# Tuning a helical minibinder against a cyanovirin-N domain

The starting design is a helical minibinder of 72 residues that lays its third and fourth helices against a cyanovirin-N domain-containing protein from Penicillium. All structures and outcomes here are computed predictions, and real binding may differ.

Target sequence: MAFQKTACGVHLDAQPGATTLIATCNNDEGSGLETALVLDDYLGNEDGHLTWGGHGFSQKARNMSVSSEGPNHDPILHVDLAGPDGKYTTSDIDLAEHIANIDGELVVLPL

Starting binder sequence: QSEREKAAEMKRLFREAYGVSFEEYVRRFRALGPSSEEIAAAQREFARKLRKAGKDHLKKVFLKEFLRLLAQ

Structure prediction before any mutation:
Amino acid sequence: MAFQKTACGVHLDAQPGATTLIATCNNDEGSGLETALVLDDYLGNEDGHLTWGGHGFSQKARNMSVSSEGPNHDPILHVDLAGPDGKYTTSDIDLAEHIANIDGELVVLPL
Amino acid sequence: QSEREKAAEMKRLFREAYGVSFEEYVRRFRALGPSSEEIAAAQREFARKLRKAGKDHLKKVFLKEFLRLLAQ
Repeated sequence: MAFQKTACGVHLDAQPGATTLIATCNNDEGSGLETALVLDDYLGNEDGHLTWGGHGFSQKARNMSVSSEGPNHDPILHVDLAGPDGKYTTSDIDLAEHIANIDGELVVLPL
Repeated sequence: QSEREKAAEMKRLFREAYGVSFEEYVRRFRALGPSSEEIAAAQREFARKLRKAGKDHLKKVFLKEFLRLLAQ
């Protein structure tokens, strides 16, 4: 699912424990809808690593960004996460792995 | 309109459109083992029907409920 192909302005509103993915997503008529998805509802921090199906990943996080990478413009989330020892490690994840644009709404599809 | 009332209206419209209850439709759909792309396509189909009926305000509750039942 390549939601970035029908979206623009993909960015983060960084709020510890409530970090939100924001984009303007085209509905099926081609109208752009500003929409948001609270990533902390779907992503966790497992020993310094981003995990789908967890929650609260951004509670102890630094240097968050989303970049457009590769020939498909994959929306890669980059973040430094605190492990159990309090040390930060860089972790990344492809948001399009489970996020889709459904008629202008950002949706996390089943794992 | 409350989230409970939106869900009830959405399900009524779903039954009108498909001739089967929302719950039964999703149960049958889940049993087919649909891909992520098939899930998205089914969601888009009814989301478009809601928009054409002037009921776009029900889209979010539909998407949420569809995925909730699909995960059972």

On helix 3, binder R44, R48 and R51 reach target N101 and an acidic patch formed by target D28, E29 and D103. On helix 4, binder K59 also meets target D103, while binder L63 and L67 cover a hydrophobic surface made of target I102, V107 and P110. Each variant mutates the reference, meaning the best binder so far, and is compared with it.

## 1. S to D at position 36

Binder S36, on helix 3, rests against target M1. The variant scores below the reference and is dropped. The aspartate touches target L109 instead, where its charge may be poorly accommodated in this background.

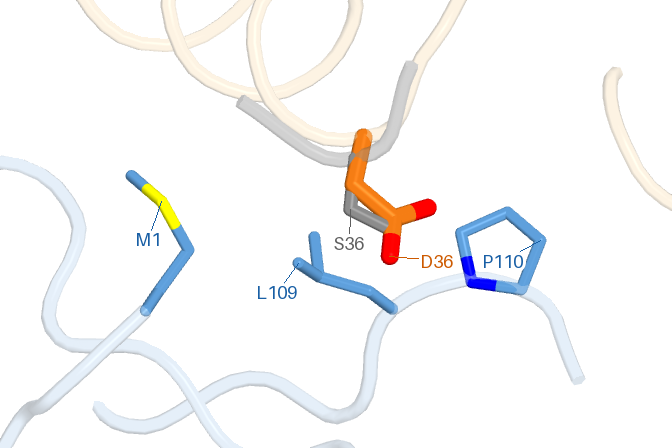
S to D at position 36, with the old side chain gray, the new one orange, and target M1, L109 and P110 blue. Here and below, any dashes link polar atoms that lie close in one sampled model; the description keeps to bonds found in a majority of the models.

## 2. F to M at position 29

Binder F29 lies on helix 2 and has no lasting contact with the target. The mutation is predicted to be beneficial and enters the reference. Methionine also stays off the interface, but binder R44 now leans on target D28, and binder R51 on target D103, which binder A47 leaves. The effect is probably indirect, perhaps a shift in helix packing.

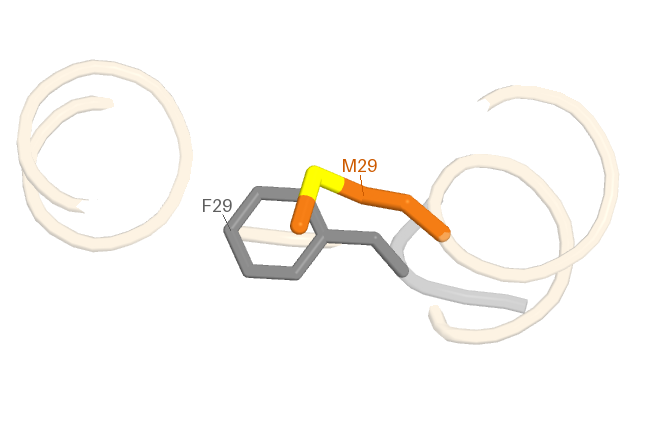
F to M at position 29, with no target residue near enough to draw.

## 3. R to K at position 44

Binder R44 touches target I102, forms a salt bridge with target D28 and hydrogen bonds to the backbone of target N101. Predicted binding is reduced, so arginine stays. Lysine keeps only the contact with target I102, and binder R48 and R51 lose some packing. Here, charge alone seems unable to replace arginine's branched hydrogen-bonding group.

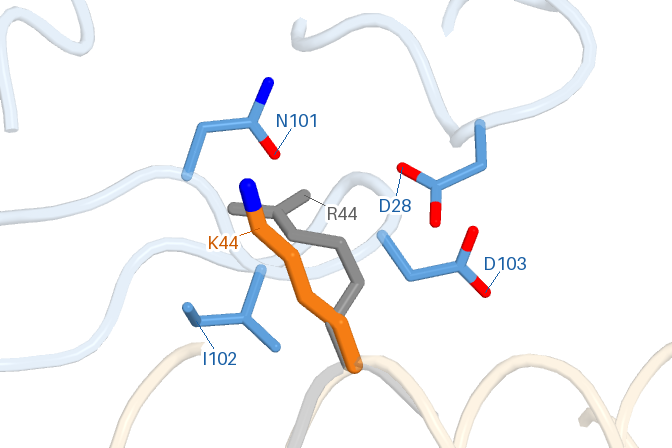
R to K at position 44, beside target D28, N101, I102 and D103.

## 4. E to D at position 45

Binder E45 sits on helix 3 without a steady target partner. The mutation is predicted to be neutral and is not kept. Aspartate has no partner either, which probably explains why the shortening matters little.

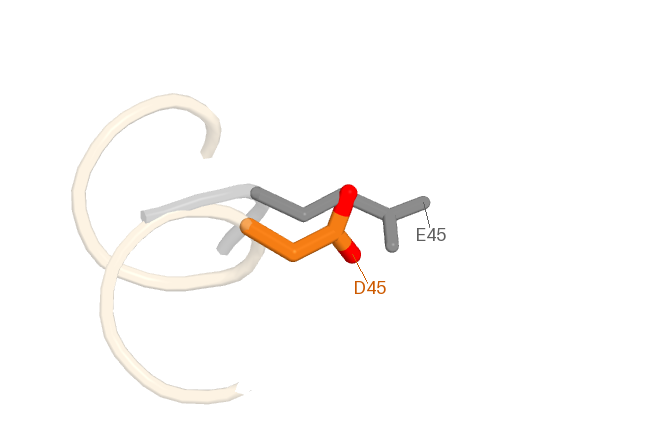
E to D at position 45, with no target residue in range.

## 5. R to A at position 44

Alanine removes the side chain that reaches target D28, N101 and I102. By the model, this variant is far less likely to bind, and it is discarded. It cannot be placed reliably on the target. Alanine plausibly gives up even the nonpolar contact that lysine preserves.

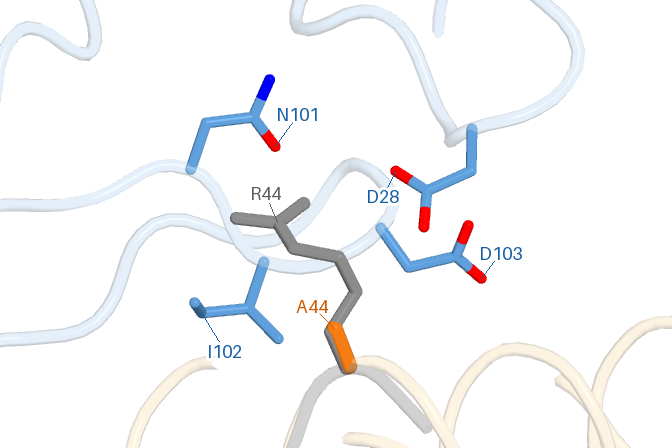
R to A at position 44, overlaid on the reference pose near target D28, N101 and I102.

## 6. A to K at position 40, E to D at position 45, H to S at position 57

Binder A40 grazes target M1, I102 and L109, while binder E45 and H57 make no regular contact. The combination scores far below the reference and is rejected. Its pose is uncertain. Lysine in a hydrophobic spot is a reasonable suspect, since the position 45 mutation is neutral alone, but position 57 cannot be excluded.

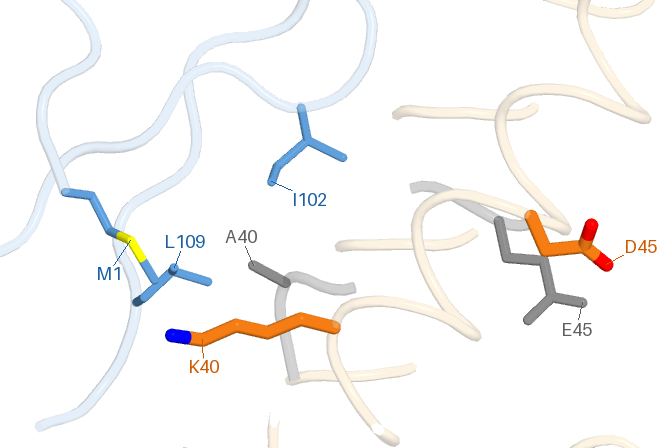
A to K at position 40 and E to D at position 45, overlaid on the reference pose with target M1, I102 and L109.

## 7. K to H at position 59

Binder K59 lies against target E105 and engages target D103 through a salt bridge and a backbone hydrogen bond. Predicted binding is greatly reduced, and lysine is retained. No dependable pose emerges. Histidine, shorter and mostly uncharged, probably cannot reproduce those interactions.

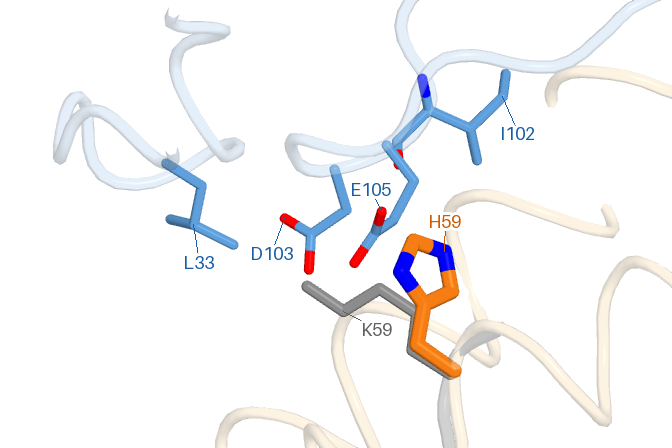
K to H at position 59, overlaid on the reference pose with target I102, D103 and E105.

## 8. S to K at position 36, R to F at position 48, L to G at position 67

In this reference, binder S36 hydrogen bonds to the backbone of target P110, binder R48 pairs with target D28, and binder L67 touches target P110. The set is predicted to be strongly deleterious and is dropped. The binder's placement is unresolved. Lost charge pairing, lost packing and a helix weakened by glycine could all contribute.

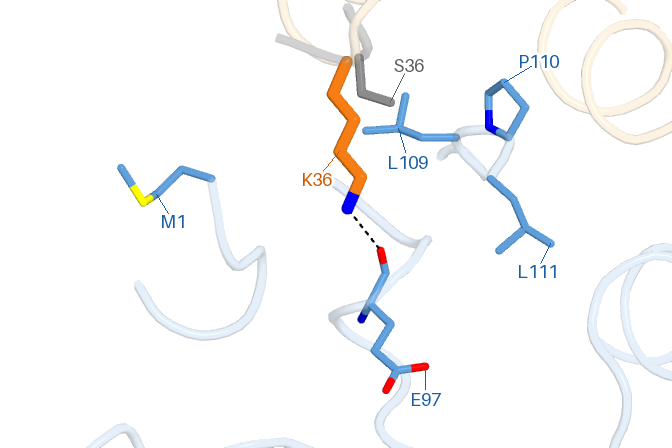
S to K at position 36, near target M1, E97, L109 and P110.

## 9. R to Y at position 48

Binder R48 forms a salt bridge with target D28. With tyrosine, the design scores far below the reference, which stands. The model finds no convincing pose. A large neutral ring may fit poorly beside this acidic loop.

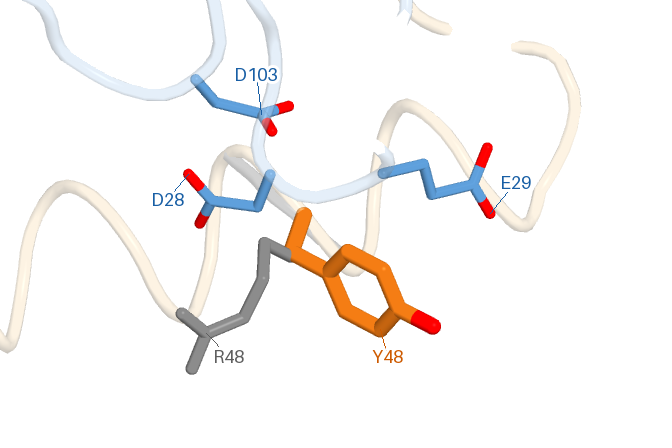
R to Y at position 48, overlaid on the reference pose with target D28, E29 and D103.

## 10. A to V at position 40

Binder A40 only brushes target M1, I102 and L109. Predicted binding is essentially unchanged, so alanine stays. Valine settles against target I102 and L109, and binder Q43 also meets target I102. The site appears to tolerate a little more hydrophobic bulk without rewarding it.

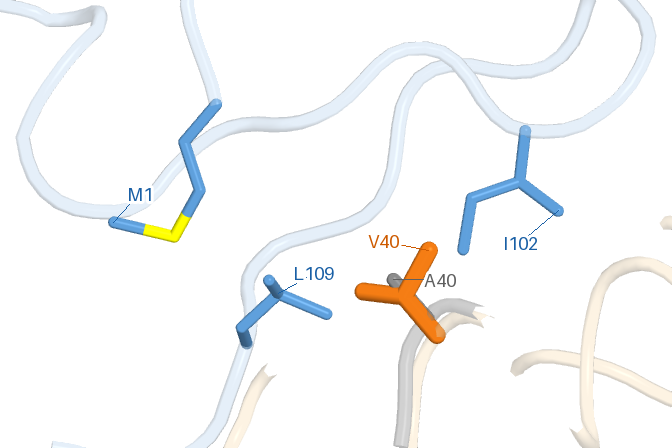
A to V at position 40, among target M1, I102 and L109.

## 11. Q to L at position 43

Binder Q43, on helix 3, skims target I102, V107 and L109. Predicted binding is greatly improved, and this variant becomes the reference. Leucine sits against target I102, although binder R44 eases away from target D28. The likely gain comes from replacing a polar amide with a hydrocarbon over a hydrophobic surface.

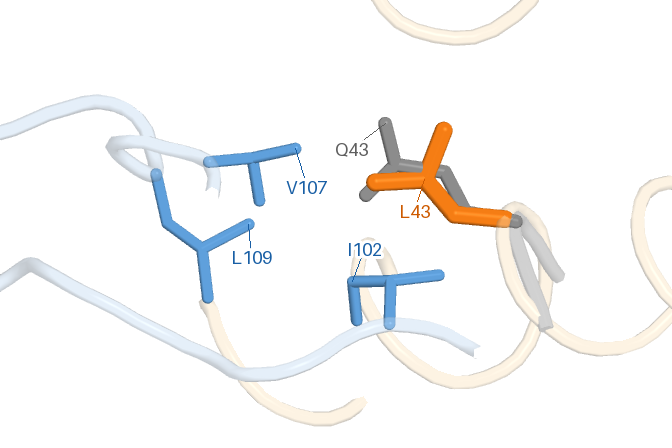
Q to L at position 43, facing target I102, V107 and L109.

## 12. S to D at position 36, R to K at position 44, R to H at position 48

Binder S36 touches target M1, binder R44 engages target N101 and I102, and binder R48 pairs with target D28. The variant scores above the reference, and all three mutations are carried forward.

Binder D36 contacts target M1 and L109, binder K44 keeps target I102, and binder H48 hydrogen bonds to target D28. Binder A40 and L70 gain contacts with target M1 and P110, respectively. The first two mutations are each predicted to be deleterious alone in earlier references, so context evidently matters. Histidine may compensate, or binder L43 may change what the helix needs, but no variant separates these possibilities.

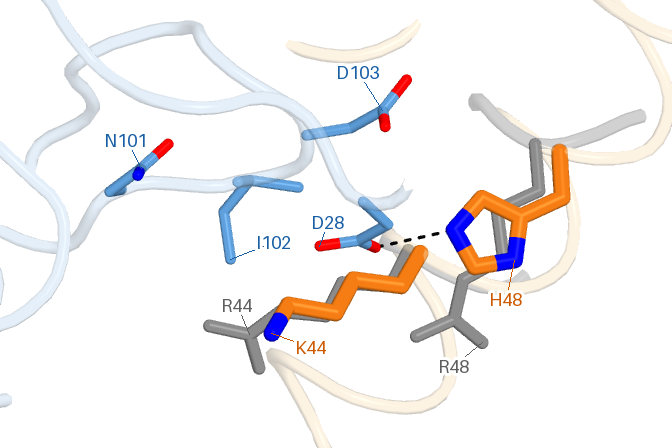
R to K at position 44 and R to H at position 48, with target D28, N101, I102 and D103.

## 13. L to F at position 67

Binder L67, on helix 4, covers target V107 and P110. The model rates the variant much less likely to bind, so leucine remains. Phenylalanine additionally reaches target L109, but binder L63 loses target I102 and V107, and contacts along helix 3 rearrange. The larger ring may prop its neighbor away from the surface.

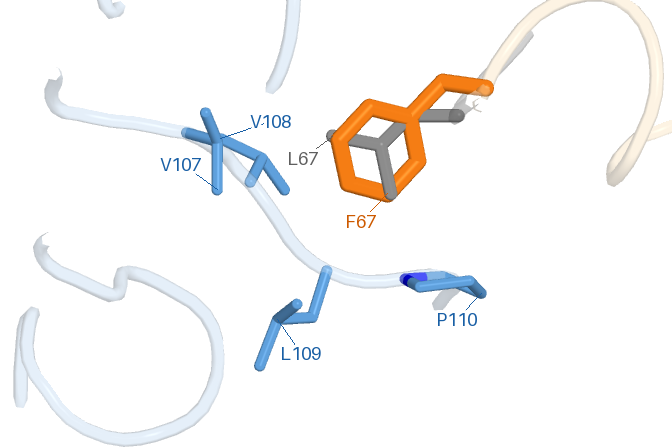
L to F at position 67, beside target V107, L109 and P110.

## 14. D to L at position 36, K to R at position 59, L to F at position 67

Binder D36 touches target M1 and L109, binder K59 holds target D103 and E105, and binder L67 meets target V107 and P110. Predicted binding falls sharply, and none of the mutations is kept. Binder L36 has the same partners as aspartate, binder R59 leaves target D103 for a salt bridge with target E105, and binder F67 again adds target L109. Phenylalanine alone causes a large predicted loss, so the other mutations cannot be judged.

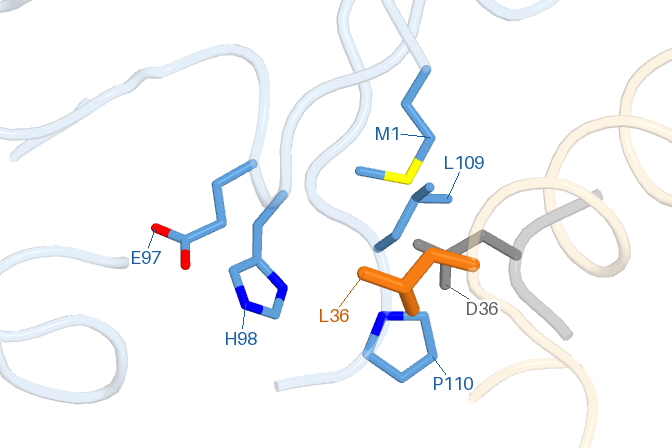
D to L at position 36, near target M1, E97, L109 and P110.

## 15. K to M at position 44

Binder K44 lies along target I102. Methionine is predicted to be deleterious and is not adopted. It touches target I102 and D103, while target D28 loses packing with binder H48 and gains a salt bridge with binder R51. A positive charge probably helps near the acidic patch even without direct pairing.

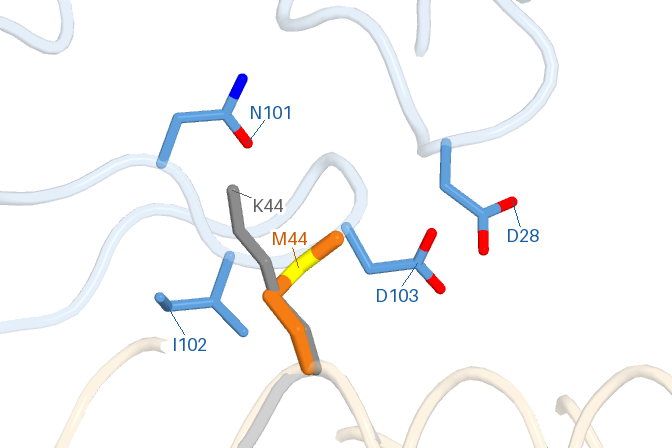
K to M at position 44, with target D28, I102 and D103.

## 16. L to W at position 43, K to N at position 44, K to R at position 60

Binder L43 and K44 both contact target I102, and binder K60 touches target E105. This variant scores far below the reference and is set aside. Its pose is too uncertain to interpret. Tryptophan may crowd the interface, and asparagine sacrifices length and charge, but no mutation is isolated.

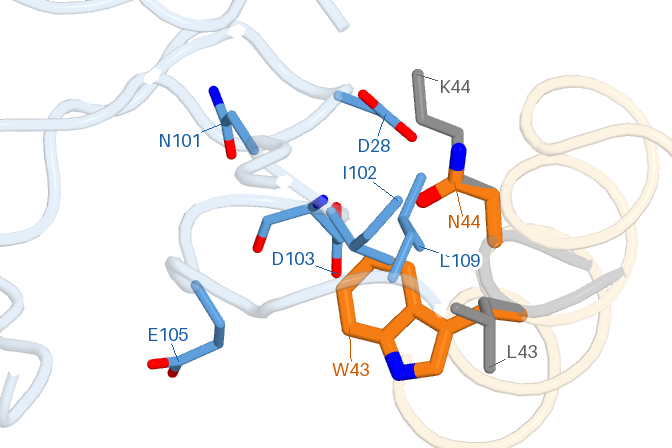
L to W at position 43 and K to N at position 44, overlaid on the reference pose with target D28, I102, D103 and L109.

## 17. R to P at position 51

Binder R51 forms salt bridges with target E29 and D103. Proline is predicted to be highly deleterious, and the reference stands. No reliable complex results. Proline removes the charge and probably distorts helix 3 as well.

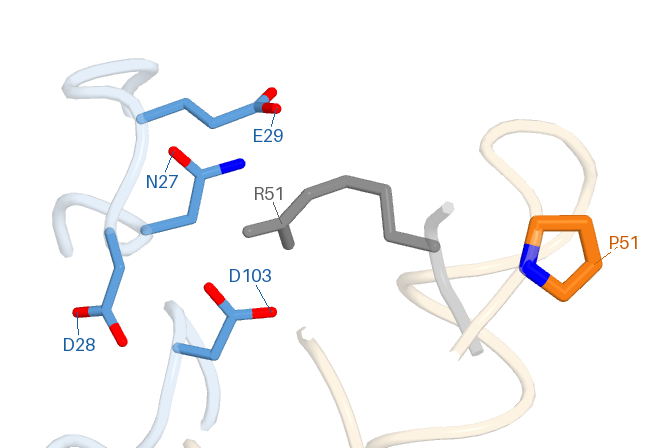
R to P at position 51, overlaid on the reference pose with target D28, E29 and D103.

## The final design and what the target wants

The best design is variant 12, which is predicted to be far more likely to bind than the start. Its new residues are M29, D36, L43, K44 and H48.

Final binder sequence: QSEREKAAEMKRLFREAYGVSFEEYVRRMRALGPSDEEIAAALKEFAHKLRKAGKDHLKKVFLKEFLRLLAQ

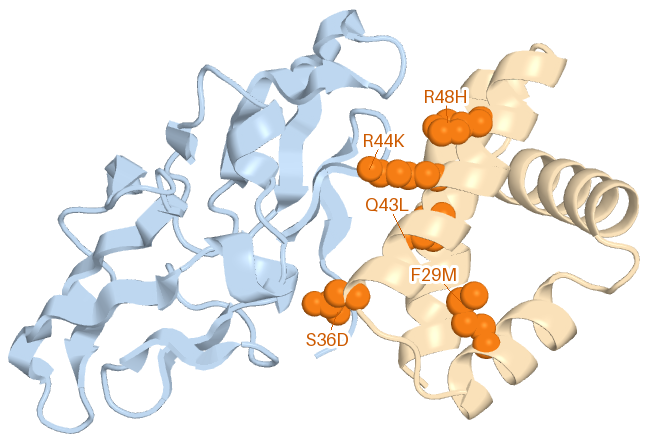
The final complex, with the target pale blue, the binder pale orange, and side chains that differ from the start as orange spheres.

The predictions favor moderately sized aliphatic side chains over target I102, V107 and P110. Leucine at binder position 43 gives the clearest gain, and binder L63 and L67 extend that surface. Away from the interface, methionine is preferred to phenylalanine at binder position 29.

Toward target D28, E29 and D103, the predictions favor positive charges and hydrogen bond donors: lysine at binder position 59, arginine at 51, arginine or lysine at 44, and arginine or histidine at 48. The choices at 36, 44 and 48 appear to depend on context and are best assessed together.

The predictions disfavor alanine or methionine at binder position 44, tyrosine at 48, proline at 51, histidine at 59 and phenylalanine at 67. On this surface, a side chain that touches more of the target does not necessarily improve predicted binding.